# Designing a Minibinder for Human Hikeshi

The target was the human protein Hikeshi (HIKESHI).

Target sequence: MFGCLVAGRLVQTAAQQVAEDKFVFDLPDYESINHVVVFMLGTIPFPEGMGGSVYFSYPDSNGMPVWQLLGFVTNGKPSAIFKISGLKSGEGSQHPFGAMNIVRTPSVAQIGISVELLDSMAQQTPVGNAAVSSVDSFTQFTQKMLDNFYNFASSFAVSQAQMTPSPSEMFIPANVVLKWYENFQRRLAQNPLFW

Starting binder sequence: SVEELAEEIRLALEYVQRIYERAKKLLEQGDVEKALRRLQLAYKWAKIALYRAQELGLTELIEEAQELIQQIEELMEKIRESQ

Co-folded model of the target and the binder:
Amino acid sequence: MFGCLVAGRLVQTAAQQVAEDKFVFDLPDYESINHVVVFMLGTIPFPEGMGGSVYFSYPDSNGMPVWQLLGFVTNGKPSAIFKISGLKSGEGSQHPFGAMNIVRTPSVAQIGISVELLDSMAQQTPVGNAAVSSVDSFTQFTQKMLDNFYNFASSFAVSQAQMTPSPSEMFIPANVVLKWYENFQRRLAQNPLFW
Amino acid sequence: SVEELAEEIRLALEYVQRIYERAKKLLEQGDVEKALRRLQLAYKWAKIALYRAQELGLTELIEEAQELIQQIEELMEKIRESQ
Repeated sequence: MFGCLVAGRLVQTAAQQVAEDKFVFDLPDYESINHVVVFMLGTIPFPEGMGGSVYFSYPDSNGMPVWQLLGFVTNGKPSAIFKISGLKSGEGSQHPFGAMNIVRTPSVAQIGISVELLDSMAQQTPVGNAAVSSVDSFTQFTQKMLDNFYNFASSFAVSQAQMTPSPSEMFIPANVVLKWYENFQRRLAQNPLFW
Repeated sequence: SVEELAEEIRLALEYVQRIYERAKKLLEQGDVEKALRRLQLAYKWAKIALYRAQELGLTELIEEAQELIQQIEELMEKIRESQ
């Protein structure tokens, strides 16, 4: 049904069902997160005439959740990128997660998805800075992921003198990782929708 | 992969099962309207899950979806007969 992706982290695909029509993903260490991708996995769509309102929640100074409407996902627009870096002290939105008593650690936020009628969603107004151009934001998100992958992989490079050959082991020269990284960056710069 | 698609269908059926159990509890409390709305949502998703399981030939998930649909239909019929 739903997916949630943050750069440098594993994709989450098993939302916690907190009500019959409400689903959440936990975001630990949310203060380091600038953008989040919310999407439909594609096998199980929304029922006809329905869609998802997407919220961001963080704990206030008292540990109480503050919910903000980020935007929407639908069968016609099954993915969206949301900027959350500017939302950590904003005003709460009207939201359907109200009576849920969710205890939070100070560093854990949530993405909430409320399954609603499309007509009800059309009357809602997202917070002003959450929506981003999908092309520019996707390119920036992808670049950060590629940088993270390259830095990680490079930290495990070994010199030729340190290699211990084994008939069952195969090795990749570290410059192959660099060549891949450079090629991928070039392809994304030419066509951010290459994926 | 077929395994990833199957896992998505399985997760959807788990959500439907929880909606069904919640609807049963609401009926025990006498809240027929809320129970019926939950059953209608559960029914829609269970039918979608069945259709997708059938397209992929996932026999175990087909059987699970059919059983759950039957349970939902029986409970909705009981509500209609008691009204």

All structures and binding outcomes described here were computed, and none was measured.

## Helix 2 and its neighbors

The first variant changed isoleucine 19 to methionine in helix 1 and tyrosine 51 to glutamate in helix 2. Its predicted association with the target was on par with that of the starting binder, which remained the working design. Met19 lay against target Glu20 as isoleucine had, and neither side chain at position 51 made a lasting contact. Nearby gains and losses may have balanced: binder Arg18 gained a hydrogen bond to target Gln17, for example, while binder Trp45 lost its bond to the backbone of target Pro45.

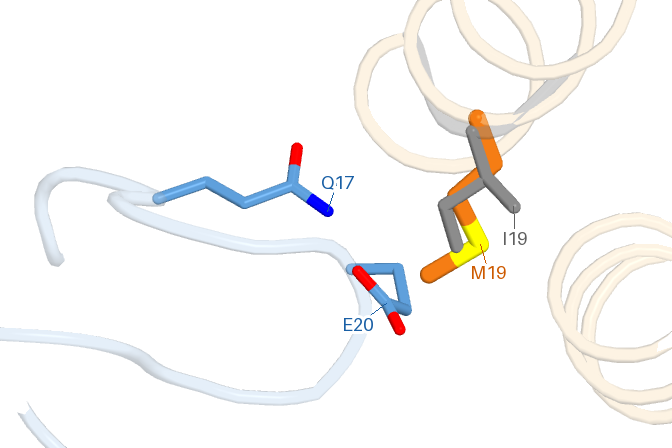
Isoleucine 19 to methionine, with the old side chain in gray, the new one in orange, and target Gln17 and Glu20 in blue. The close-ups each come from a single predicted structure, whose polar contacts are dashed; some don't hold up in repeat predictions, and the text doesn't count them.

With tyrosine 51 changed to leucine, the binder was predicted to grip the target slightly less tightly, and the mutation was dropped. Neither residue touched the target consistently, so the contacts did not explain the difference.

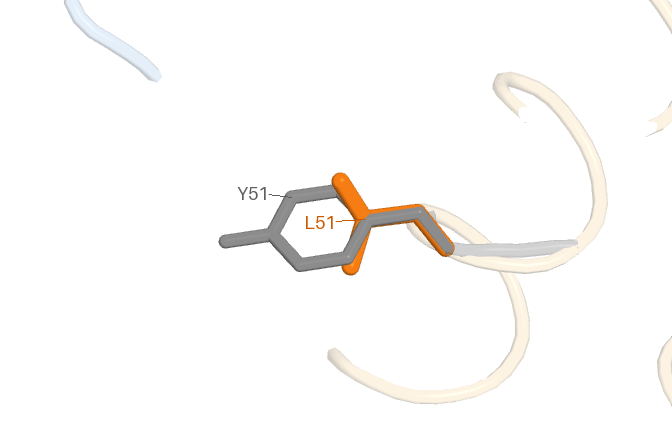
Tyrosine 51 to leucine, with the earlier binder superimposed on the new pose.

Changing tyrosine 51 to glutamate alone gave a variant expected to bind more strongly, and it became the working design. Glu51 made no stable target contact, so its charge may have acted indirectly. Comparison with the first variant suggested that Met19 had canceled this benefit.

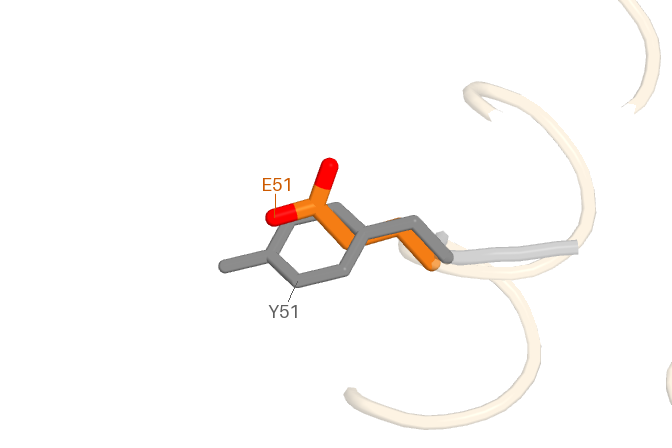
Tyrosine 51 to glutamate, with no target residue near enough to show.

Mutating arginine 37 to methionine reduced modelled engagement of the target, so arginine stayed. This helix 2 position had no persistent partner on the target before or after. The mutation removed a positive charge, but no contact accounted for the result.

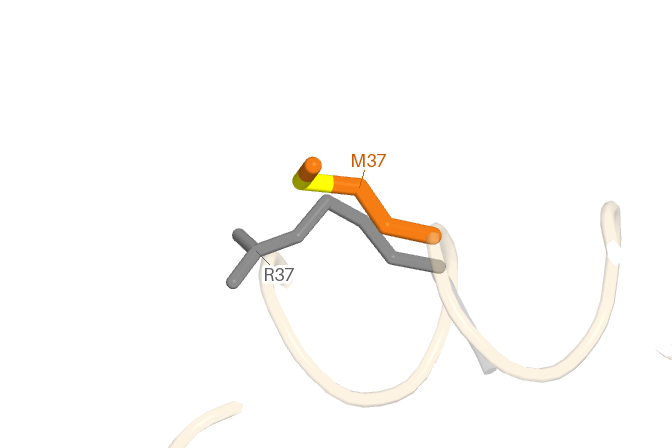
Arginine 37 to methionine, with no target residue close enough to draw.

## The target loops around Thr43, Pro47 and Ala14

After glutamate 8 was changed to tyrosine and isoleucine 48 to glutamine, predicted binding was far worse than that of the working design, and both mutations were discarded. In helix 1, Glu8 had formed hydrogen bonds to the backbone of target Met1, Thr43 and Ile44. In helix 2, Ile48 had covered target Ile44 and Pro45. The variant could not be placed reliably on the target, leaving its contacts unknown. Tyrosine cannot accept hydrogen bonds as a carboxylate does, and glutamine is a poor match for a nonpolar patch, so either mutation could have been responsible.

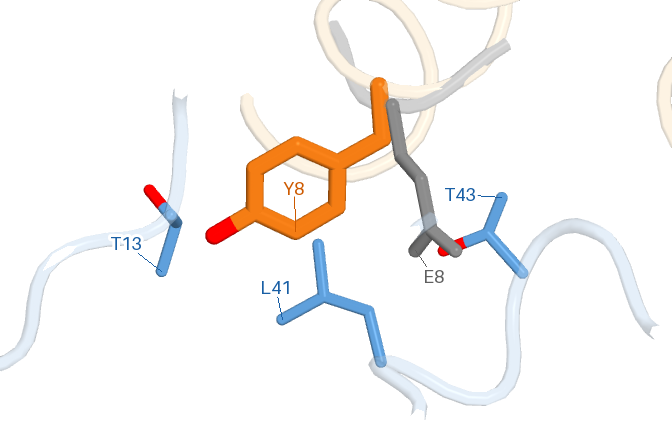
Glutamate 8 to tyrosine near target Thr13, Leu41 and Thr43, with the earlier binder superimposed on the new pose.

For the binder with lysine 44 changed to arginine, computed association was disfavored relative to the working design, and lysine was retained. Both side chains rested against target Pro47 from helix 2. Lysine's slender chain may have suited the proline ring better, although the contacts showed no difference.

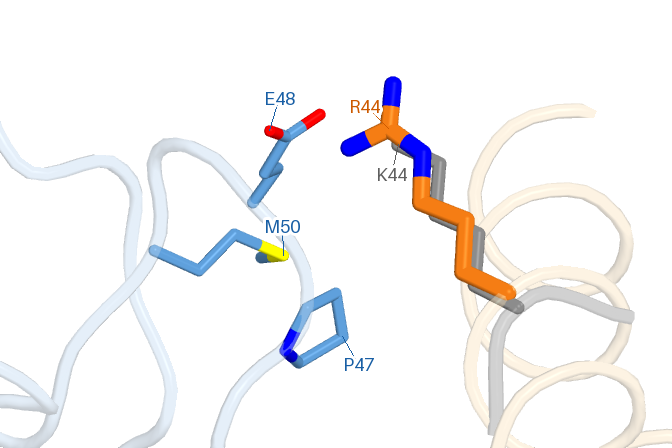
Lysine 44 to arginine, with target Pro47, Glu48 and Met50.

The next variant changed leucine 11 to arginine, arginine 38 to alanine and lysine 44 to isoleucine. It was predicted to hold the target more tightly and became the working design. In helix 1, Arg11 kept leucine's contact with target Ala14 and added a hydrogen bond to the backbone of target Thr13. In helix 2, Ala38 still touched target Glu20 but gave up the salt bridge. Binder Ile44 maintained the contact with target Pro47, and binder Leu41 settled against target Asp21. The new hydrogen bond was a plausible contributor, but none of these mutations was tested alone.

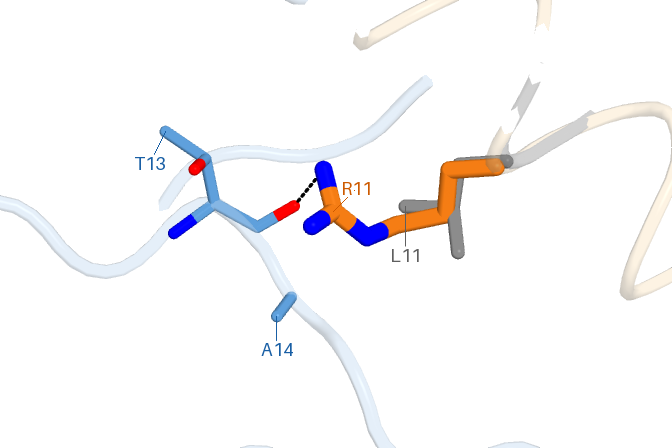
Leucine 11 to arginine, with target Thr13 and Ala14.

A variant changing tyrosine 15 to tryptophan and isoleucine 44 back to lysine was expected to bind far more weakly, and was rejected. Position 44 still met target Pro47. In helix 1, Trp15 still lay against target Met1, Gln17 and Phe23, but tyrosine's hydrogen bond to the backbone of target Ala15 disappeared. Binder Glu8 also lost its bonds to the backbone of target Met1 and Ile44, suggesting that the larger ring had displaced the helix.

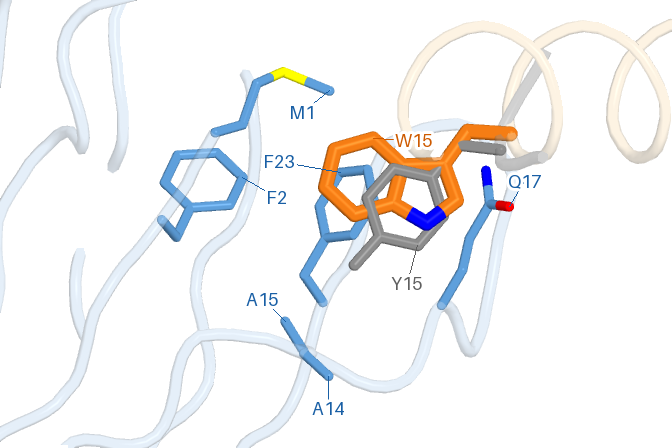
Tyrosine 15 to tryptophan, with target Met1, Phe2, Ala14, Ala15, Gln17 and Phe23.

When isoleucine 44 to lysine was paired with lysine 47 to arginine, modelled binding was better than that of the working design, and both mutations were adopted. Lys44 kept the contact with target Pro47, while Arg47, a helical turn away, had no regular target partner. Binder Leu41 shifted from target Glu20 to Met50, and binder Arg18 came against target Gln17. The gain could not be assigned to either mutation, but it pointed to Trp15 as the likely cause of the preceding loss.

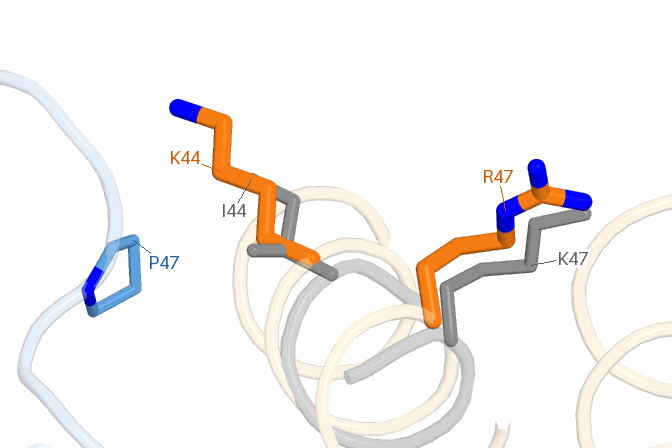
Isoleucine 44 to lysine and lysine 47 to arginine, with target Pro47.

Changing arginine 47 to lysine and arginine 52 to glutamine left predicted engagement comparable, and the working design stood. Position 47 remained without a partner. Further along helix 2, Gln52 lacked arginine's hydrogen bond to the backbone of target Thr43 but touched both that residue and target Ile44, which may have compensated.

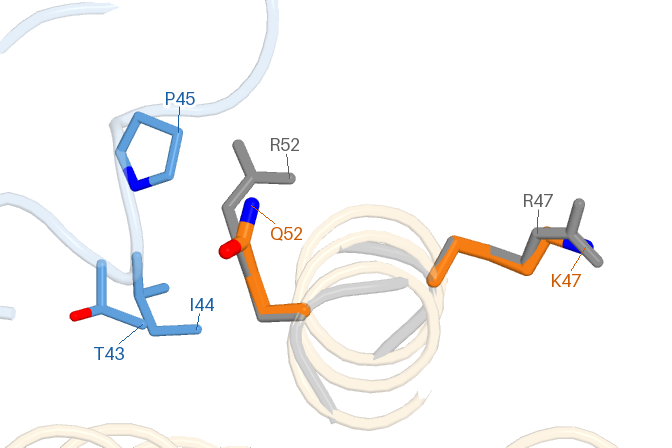
Arginine 52 to glutamine and arginine 47 to lysine, with target Thr43, Ile44 and Pro45.

## The interface edges near target Glu20 and Thr43

For the variant changing lysine 34 to glutamate and arginine 47 to lysine, both in helix 2, computed association matched that of the working design. Neither mutation was kept. Lys34 had only grazed target Glu20, and neither new residue made a sustained contact. Binder Arg22 formed a salt bridge with target Glu20 and binder Leu41 touched it again, without evident net benefit.

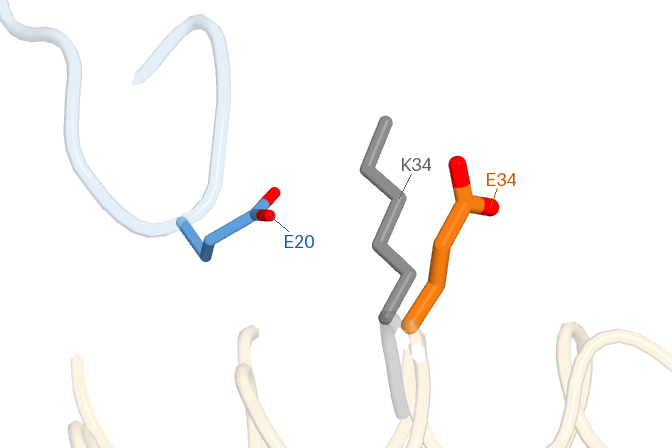
Lysine 34 to glutamate, with target Glu20.

With leucine 26 changed to arginine in helix 1, the binder was predicted to grip the target about as tightly, so the working design was unchanged. Leucine had made no lasting contact, whereas Arg26 formed a salt bridge with target Glu20. Binder Tyr15 and Arg22 also gained hydrogen bonds to target Gln17 and Val18, respectively. Such polar contacts may have done little more than repay the cost of displacing water.

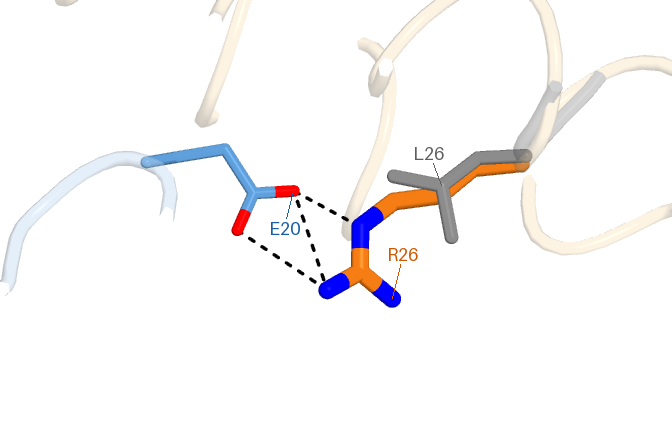
Leucine 26 to arginine, with target Glu20.

Combining leucine 5 to arginine with leucine 26 to arginine gave a variant expected to bind more strongly, and both were carried forward. Near the start of helix 1, Leu5 had only brushed target Thr43, while the longer Arg5 lay against it. Arg26 again paired with target Glu20. Binder Arg22 gained contact with target Ala19 and Glu20, and binder Arg52 with target Ile44. Since Arg26 alone had made little difference, the gain appeared to depend on Arg5, alone or in combination.

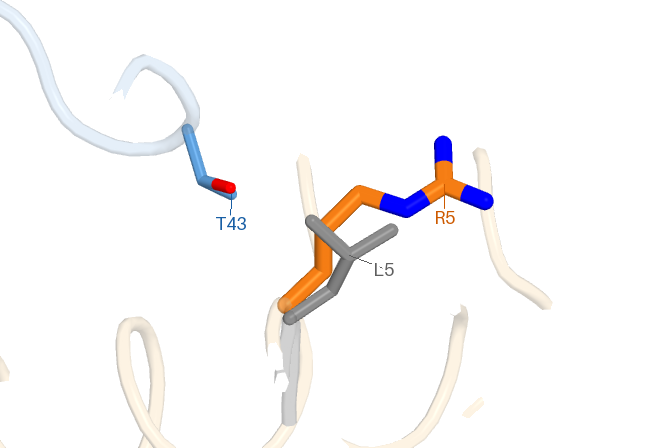
Leucine 5 to arginine, with target Thr43.

Mutating arginine 26 to lysine had little effect on modelled engagement, and arginine stayed. Lysine preserved the salt bridge with target Glu20, suggesting that either positive side chain could serve. Binder Arg18 and Arg22 lost contact with target Gln17 and Glu20, respectively, at no apparent cost.

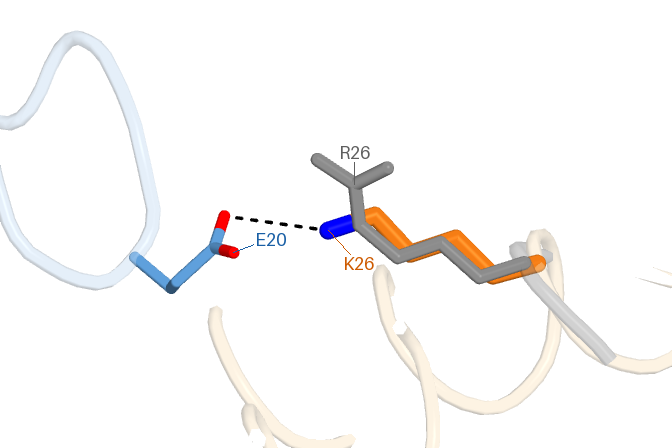
Arginine 26 to lysine, with target Glu20.

## The flank of helix 1

After glutamate 4 was changed to tyrosine, arginine 5 to leucine and arginine 47 to lysine, predicted binding was on par with that of the working design, which was retained. Positions 4 and 47 had no consistent target contact in either form, and Leu5 again only skimmed target Thr43. Arg5 was therefore dispensable in this combination. Either its benefit depended on context or the other mutations made up for its loss.

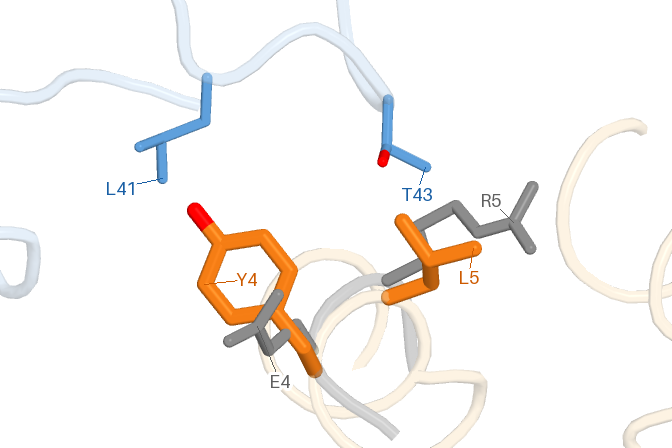
Arginine 5 to leucine and glutamate 4 to tyrosine, with target Leu41 and Thr43.

For the variant changing glutamate 14 to arginine and arginine 47 to lysine, computed association was level with that of the working design, and neither mutation was adopted. Neither position engaged the target steadily before or after, which probably explained why even a charge reversal was tolerated.

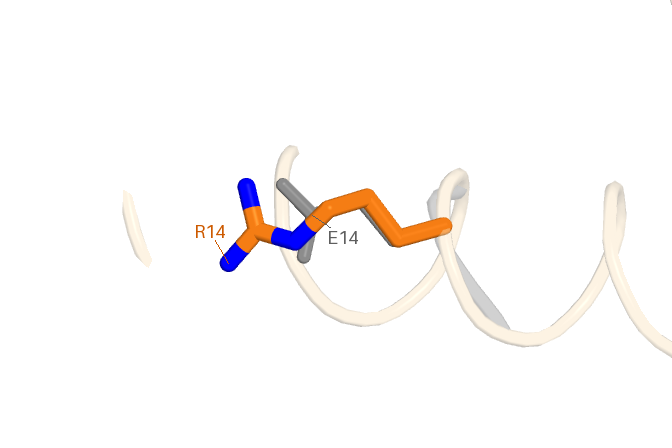
Glutamate 14 to arginine, with no target residue near enough to show.

With arginine 18 changed to asparagine, the binder was predicted to hold the target about as tightly, and arginine was kept. Arg18 had leaned against target Gln17, whereas the shorter Asn18 formed a hydrogen bond with it. Binder Glu4 gained contact with target Ser155, but binder Arg11 lost its bond to target Thr13 and binder Ala12 parted from target Met1. These exchanges may have offset one another.

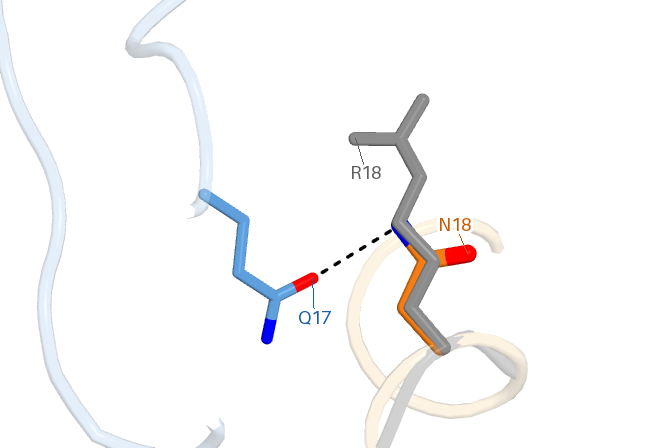
Arginine 18 to asparagine near target Gln17, with the earlier binder superimposed on the new pose.

## The interface as a whole

The best design carried six mutations: leucines 5, 11 and 26 to arginine, arginine 38 to alanine, lysine 47 to arginine and tyrosine 51 to glutamate. Its predicted binding was far better than that of the starting binder, and its interface was modelled with confidence.

Final binder sequence: SVEERAEEIRRALEYVQRIYERAKKRLEQGDVEKALRALQLAYKWARIALERAQELGLTELIEEAQELIQQIEELMEKIRESQ

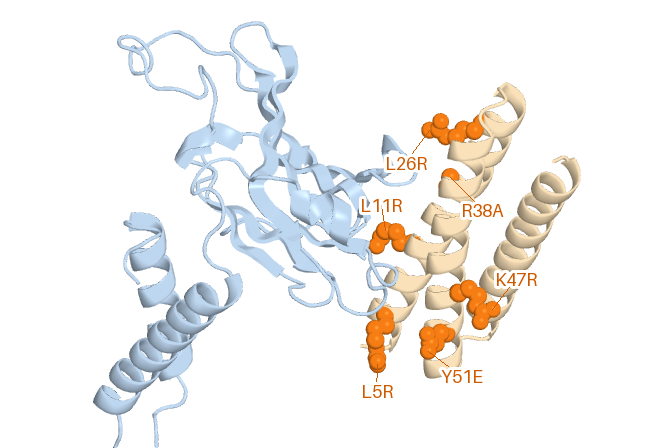
The final complex, with the target in pale blue, the binder in pale orange and the side chains that differ from the start as orange spheres.

The predictions favored a binder that combined hydrogen bonds to the target's loop backbones with nonpolar contact beside them. In helix 1, this meant a carboxylate at position 8 for target Met1, Thr43 and Ile44, and a tyrosine at position 15 to cover target Phe23 while bonding to Ala15. Helix 2 supplied hydrophobic side chains: Leu41 beside target Met50, Trp45 among target Met1, Phe23, Pro47 and Val115, and Ile48 over target Ile44 and Pro45. Binder Leu41 and Trp45 were never mutated, so their importance was inferred from contacts alone.

Around this center, the favored design had arginines at binder positions 5 and 11 and alanine at 38, all introduced in combinations. Lysine was preferred to arginine at position 44. Glutamate at 51 and arginine at 37 were favored for reasons the contacts did not reveal, while an added salt bridge to target Glu20 was not enough by itself. The changes to avoid were those that accompanied the largest predicted losses: replacing binder Glu8 and Ile48 with tyrosine and glutamine, and enlarging Tyr15 to tryptophan.